# Fitting a minibinder to the 14 kDa subunit of replication protein A

How do you cover a greasy surface without stranding the polar groups around it? This site on the human replication protein A 14 kDa subunit mixes aromatic and aliphatic side chains with charged residues and loop backbone, and an 80-residue minibinder must accommodate them all. The structures and binding effects described here are a computer model's informed guesses, and none has been measured.

Target sequence: VDMMDLPRSRINAGMLAQFIDKPVCFVGRLEKIHPTGKMFILSDGEGKNGTIELMEPLDEEISGIVEVVGRVTAKATILCTSYVQFKEDSHPFDLGLYNEAVKIIHDFPQFYPLGIVQHD

Starting binder: QEKKIKNLAAYYAYSEYFGGDTAVEFIKFLLLEIYKSVKELYEENKAKGKLTEKQEKEPEEMLRRFEELIKKYKELFENQ

The two are predicted to dock like this:
């Protein structure tokens, strides 16, 4: 199945175990890069850690807020397929607000699809 | 139609939307557009007496959380 055919859910660290083997998007603040460069840790907007695994070691320095796309492994880590670092020059990203939006969508899935219905 | 709407909502949640500025606009869209739509549907259904006690209480908590977040950042998004 093509990755383009599967929706990627925006999740936080507390949701990892629920999304085993599923494509996800995870946003967090860089906490640590493993000495091998093949793993780094992001903290979500609740301060909970998600472990990001890379197929190849990082070839650049990373810092700040990082958005990761990947698939959740059986160990509840994320095998990263791509990432992007946020620019926080003059308008820092509100990770806490992002986390609350993610939680609301997942806590109330029965209502948010109806809230997106297109205008007739 | 219901399945199609759920797939569309999941599609909007996917990760093709990158970057700090665009993530801020996504959050604003989520908080304002989804909040408005959910509130309208909830109030319509409540007025018709179609909700169980649980179905009534859960959406009220969701809307309260949205309203608190919007209030918290109101000055951030108002005139500069």

The starting binder, our first running best, has no reliably predicted position on the target. Edited residues always belong to the binder.

## Ala23Tyr

Problem: What would you expect from Ala23Tyr?

Solution: Expect roughly unchanged binding. Helix 1 gains a bulky aromatic ring, but the binder's placement remains uncertain, so the start stays.

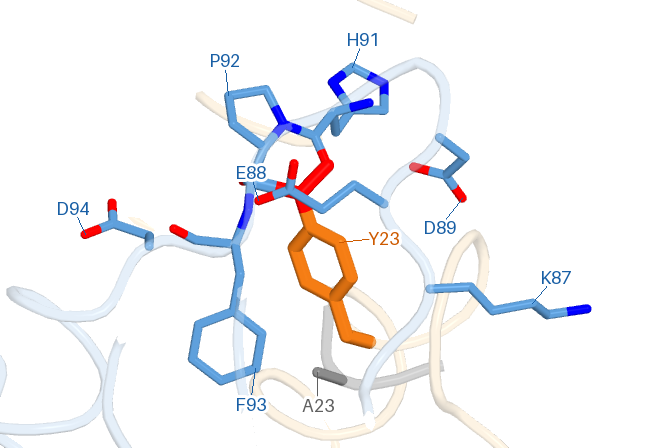
Ala23Tyr, with the old side chain gray, the new one orange, and target residues including Lys87 and Phe93 blue. The close-ups each come from a single predicted structure, whose polar contacts are dashed; the text goes by what most predictions agree on, which may be fewer bonds.

## Ala10Ser/Ser37Ala

Problem: Does Ala10Ser/Ser37Ala weaken predicted binding?

Solution: Yes, this is a weaker binder in the model. A loop gains a hydroxyl and helix 1 loses one, with no dependable contacts to explain the decline.

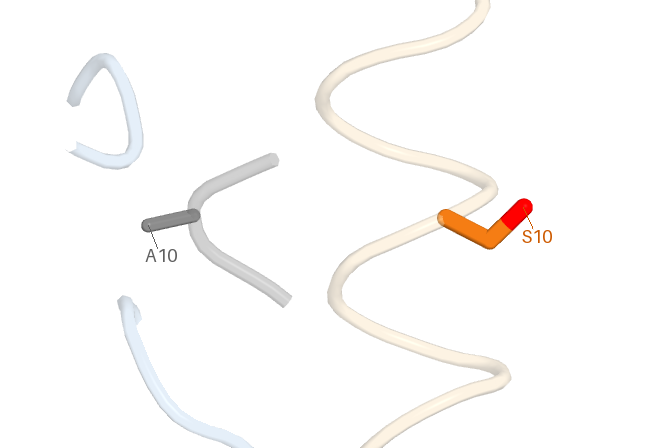
Ala10Ser, with no target residue close enough to draw.

## Ser15Pro/Val24Thr/Met62Ile

Problem: Which way does Ser15Pro/Val24Thr/Met62Ile shift the prediction?

Solution: Downward: computed binding deteriorates. Proline constrains a loop, threonine adds polarity to helix 1, and isoleucine adds branching to helix 2. Any could be responsible.

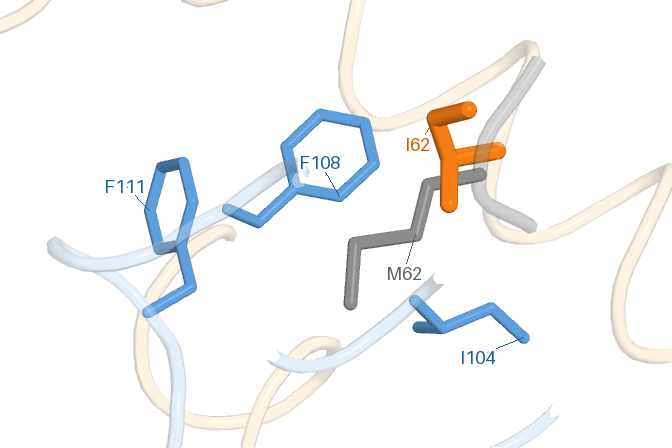
Met62Ile with target Ile104, Phe108 and Phe111.

## Ile27Trp/Glu33His/Leu69Asn

Problem: Does Ile27Trp/Glu33His/Leu69Asn gain or lose predicted affinity?

Solution: It loses affinity in the model. Helix 1 gains bulk and sheds a negative charge, while helix 2 loses a hydrophobic side chain. Uncertain placement leaves the cause open.

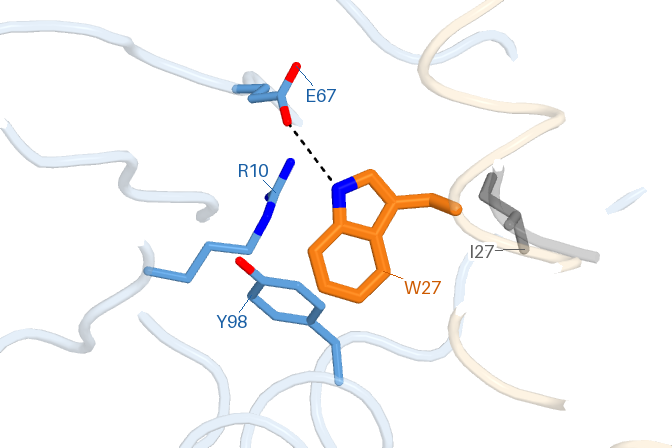
Ile27Trp with target Arg10, Glu67 and Tyr98.

## Ala10Val

Problem: Where does Ala10Val move binding?

Solution: Nowhere much; the prediction stays about flat. A larger, branched loop residue leaves the binder's position unresolved.

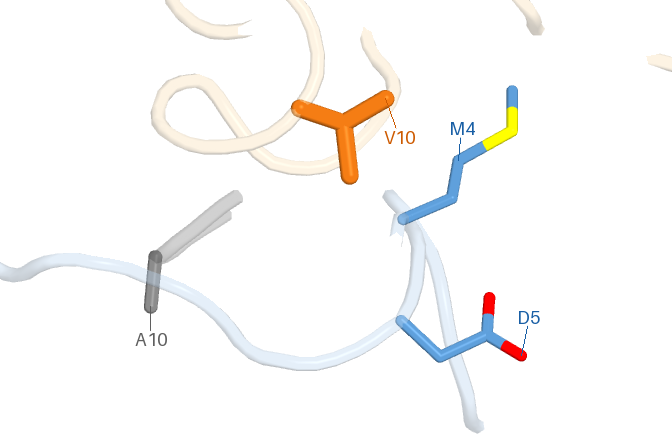
Ala10Val with target Met4 and Asp5.

## Gly19Leu/Leu69Tyr

Problem: What should we expect from Gly19Leu/Leu69Tyr?

Solution: Probably weaker binding. A loop loses a flexible glycine and helix 2 gains a phenol ring, but no trustworthy complex shows which matters.

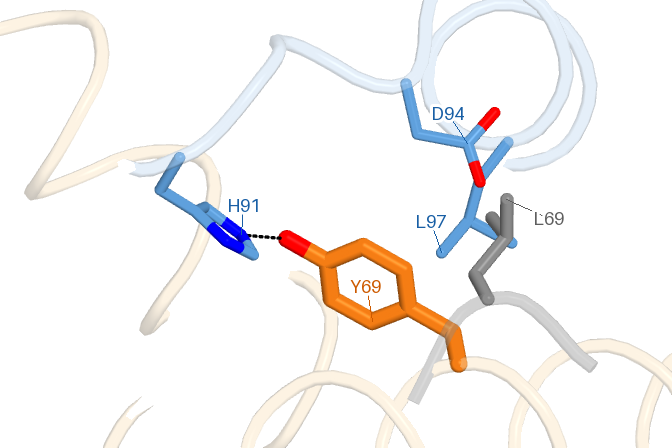
Leu69Tyr with target His91, Asp94 and Leu97.

## Ala9Met

Problem: Is Ala9Met predicted to make a weaker binder?

Solution: No, computed binding is about equivalent. The longer loop side chain brings no settled arrangement, and the start remains the running best.

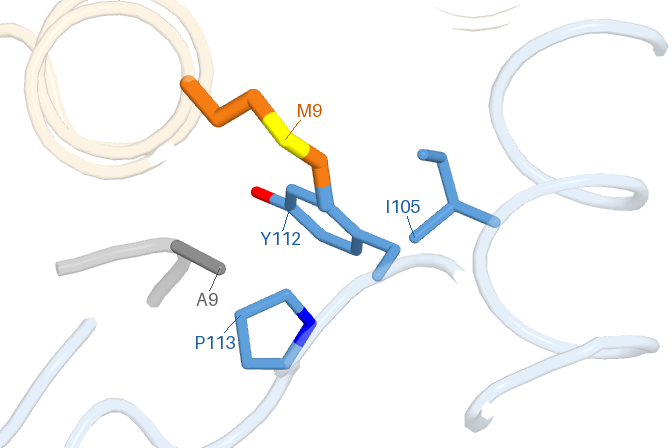
Ala9Met with target Ile105, Tyr112 and Pro113.

## Asp21Gly/Val24Ile/Ile34Asn

Problem: In which direction does Asp21Gly/Val24Ile/Ile34Asn change binding?

Solution: Upward: predicted binding improves, and this candidate becomes the running best. The complex now has a credible structure. Loop residue Gly21 grazes target Lys87. In helix 1, Ile24 rests against target His91, while Asn34 meets target Ile105 and hydrogen-bonds to Tyr112. That bond may help orient the helix, although this comparison cannot separate the edits.

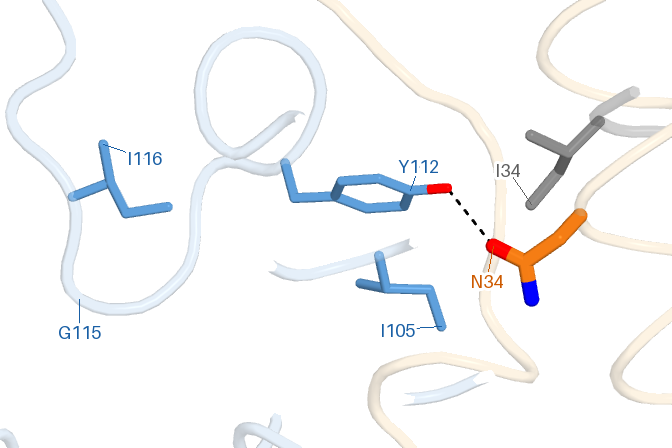
Ile34Asn with target Ile105 and Tyr112.

## Leu76Glu

Problem: Does Leu76Glu add or cost affinity?

Solution: Neither; predicted affinity is roughly conserved. In helix 2, leucine only skims target Leu97, whereas glutamate lies against target Asp94. The like charges appear tolerated, but leucine stays.

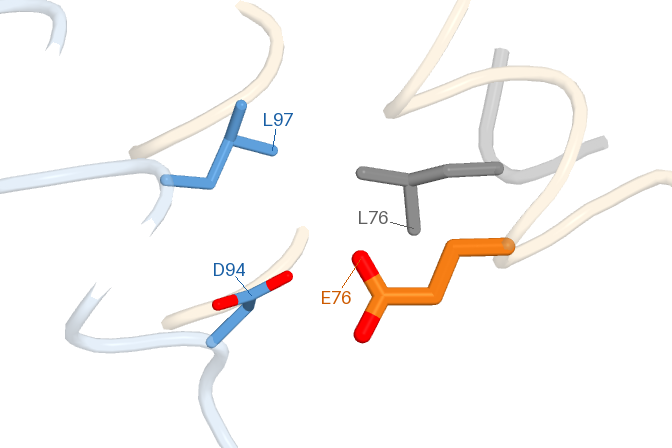
Leu76Glu with target Asp94 and Leu97.

## Tyr11Arg/Ala23Trp/Leu69Thr

Problem: What would you expect with Tyr11Arg/Ala23Trp/Leu69Thr?

Solution: Expect far weaker binding. The binder can no longer be placed reliably. Previously, loop residue Tyr11 touched target Pro7 and Tyr112 through Leu114, Ala23 nestled against target Phe86 and Phe93, and Leu69 covered target Leu97, Glu100, Ala101 and Ile104. Tryptophan may crowd out Ala23's backbone hydrogen bond to target Lys87, and threonine may underfill the leucine's space, but the blame cannot be assigned.

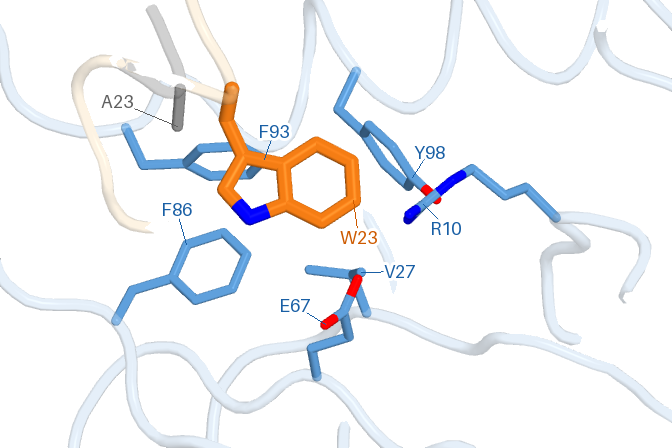
Ala23Trp with target Phe86, Phe93 and Tyr98.

## Leu31Met

Problem: Does Leu31Met weaken the modelled interaction?

Solution: Yes, binding is predicted to weaken. Leucine in helix 1 sits against target Leu97, which methionine only brushes. Backbone hydrogen bonds to target Arg8, Arg10 and Lys87 also disappear, suggesting that the flexible, unbranched side chain seats the binder less well.

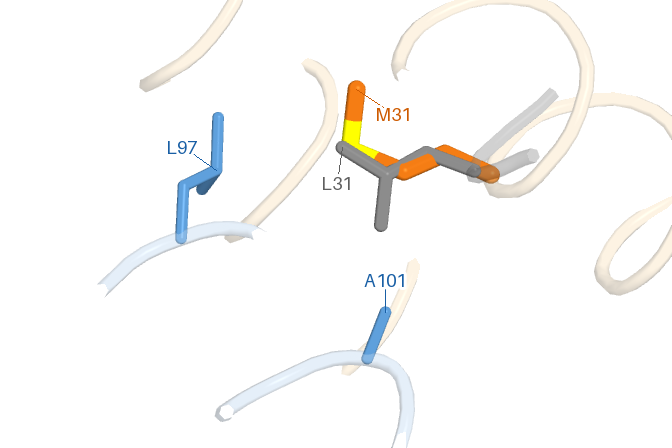
Leu31Met with target Leu97 and Ala101.

## Glu2Asn

Problem: Which way does Glu2Asn shift binding?

Solution: No clear change is predicted. Neither loop residue keeps a lasting target contact, which may explain why the charge matters little. The edit is set aside.

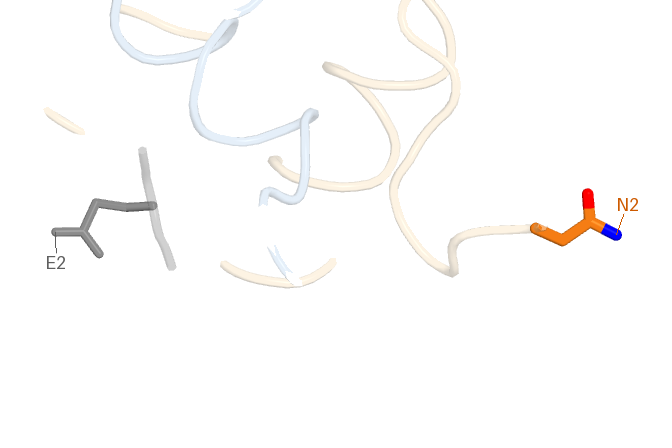
Glu2Asn, with no target residue near enough to show.

## Lys3Leu/Ile27Leu

Problem: Does Lys3Leu/Ile27Leu gain or lose affinity against the running best?

Solution: It gains predicted affinity, and both edits carry forward. Loop residue Lys3 had no consistent partner, while Leu3 finds target Phe111, a natural match for a hydrocarbon side chain. In helix 1, Leu27 keeps isoleucine's contacts with target Phe93, Leu97 and Tyr98. The new contact, leucine's greater preference for helices, or both could contribute.

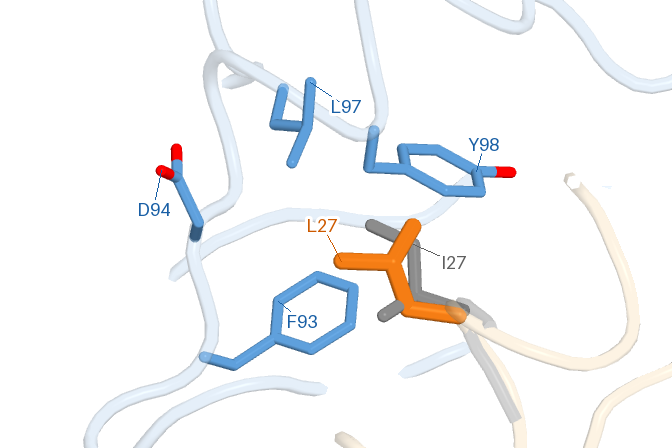
Ile27Leu with target Phe93, Leu97 and Tyr98.

## Ile5Leu/Tyr11Gly/Phe66Trp

Problem: Where does binding move with Ile5Leu/Tyr11Gly/Phe66Trp?

Solution: It stays about flat in the model, so the running best holds. In helix 2, Trp66 extends beyond target Ile104 to Ala101, Ile105 and Tyr112, hydrogen-bonding to the last. Along the binder's loop, however, Leu5 loses hold of target Phe111 and Tyr112, and Gly11 gives up packing against target Pro7 and Tyr112 while making a backbone hydrogen bond to Arg8. Gains and losses may cancel.

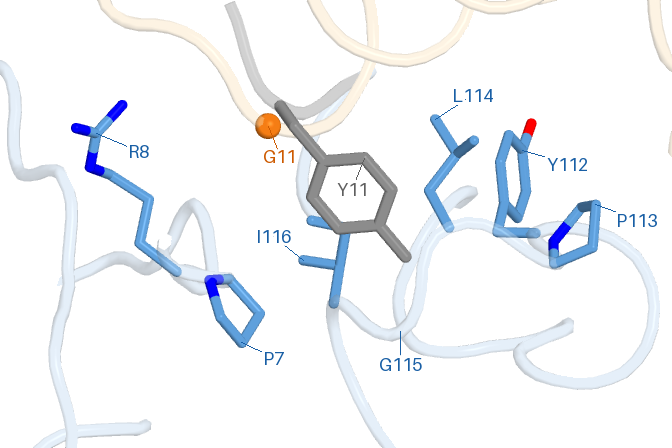
Tyr11Gly with target Pro7, Arg8 and Tyr112.

## Pro59Leu

Problem: What would you expect if Pro59Leu were applied?

Solution: Expect much stronger binding; this candidate becomes the running best. Both residues touch target Phe111, so the partner alone does not explain the gain. Proline lacks the backbone NH that helical hydrogen bonding uses, and leucine plausibly steadies helix 2 while fitting the aromatic ring better. Binder Ala10 also gains a backbone hydrogen bond to target Arg10.

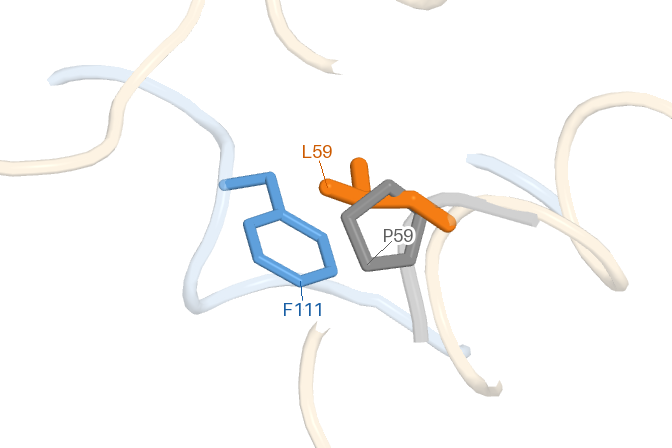
Pro59Leu with target Phe111.

## Asn34Ile

Problem: Does Asn34Ile make a weaker binder in the model?

Solution: Yes, predicted binding is weaker. Restoring isoleucine to helix 1 provides contact with target Ile105 but sacrifices the hydrogen bond to target Tyr112. This lone edit suggests that a polar partner is worth more here than extra hydrophobic surface, although contacts near the binder's N-terminus also shift.

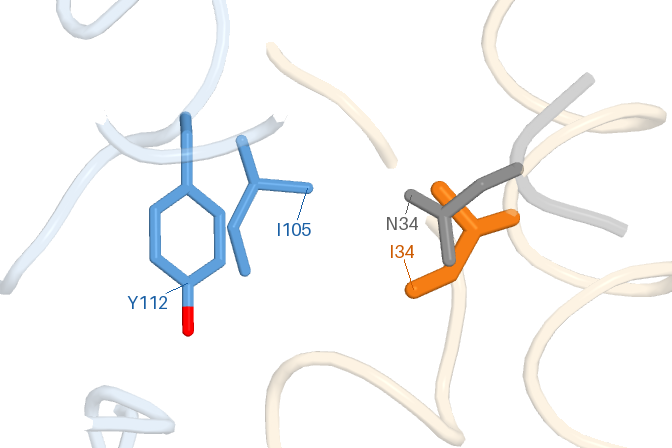
Asn34Ile with target Ile105 and Tyr112.

## Tyr11Ile/Leu31Val

Problem: In which direction does Tyr11Ile/Leu31Val take binding?

Solution: Neither; the prediction is about the same, and the edits are dropped. Ile11 trades tyrosine's contacts with target Pro7, Arg8 and Pro113 for packing against Tyr112. Val31, like leucine in this background, makes only glancing contact, so a smaller branched residue may suffice.

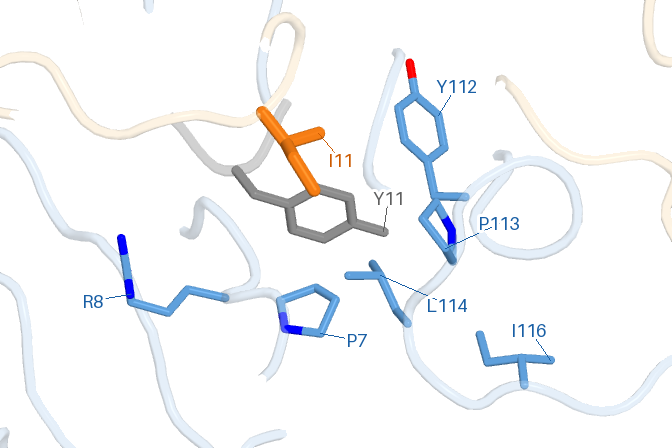
Tyr11Ile with target Pro7, Tyr112 and Pro113.

## What this target wants from a binder

The overall best is Lys3Leu/Asp21Gly/Val24Ile/Ile27Leu/Ile34Asn/Pro59Leu, predicted to bind far better than the start through a confidently modelled interface.

Final sequence: QELKIKNLAAYYAYSEYFGGGTAIEFLKFLLLENYKSVKELYEENKAKGKLTEKQEKELEEMLRRFEELIKKYKELFENQ

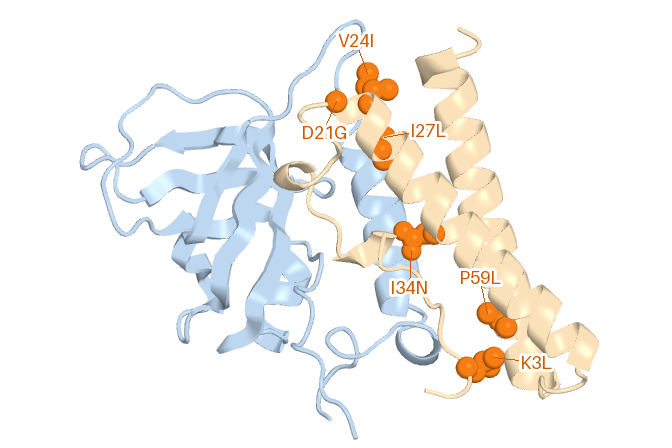
The final complex, with the target pale blue, the binder pale orange, and side chains that differ from the start as orange spheres.

The predictions favor hydrophobic side chains against the target's rings: binder Leu3 and Leu59 on target Phe111, binder Ile24 on His91, and binder Leu27 on Phe93 and Tyr98. Binder Met62, Phe66 and Leu69 gather around target Ile104. Polar contacts complete the fit, with binder Asn34 hydrogen-bonding to target Tyr112, binder Ile5 and Ala23 pairing with target backbone, and binder Glu16 and Arg65 forming salt bridges to target Arg8 and Asp107, respectively.

Single edits give the clearest predicted preferences in the binder: leucine over proline at 59, asparagine over isoleucine at 34, and leucine over methionine at 31. Positions 2 and 76 look tolerant. More tentatively, because those edits come in combinations, the predictions favor keeping Leu69 and avoiding a bulky residue at 23.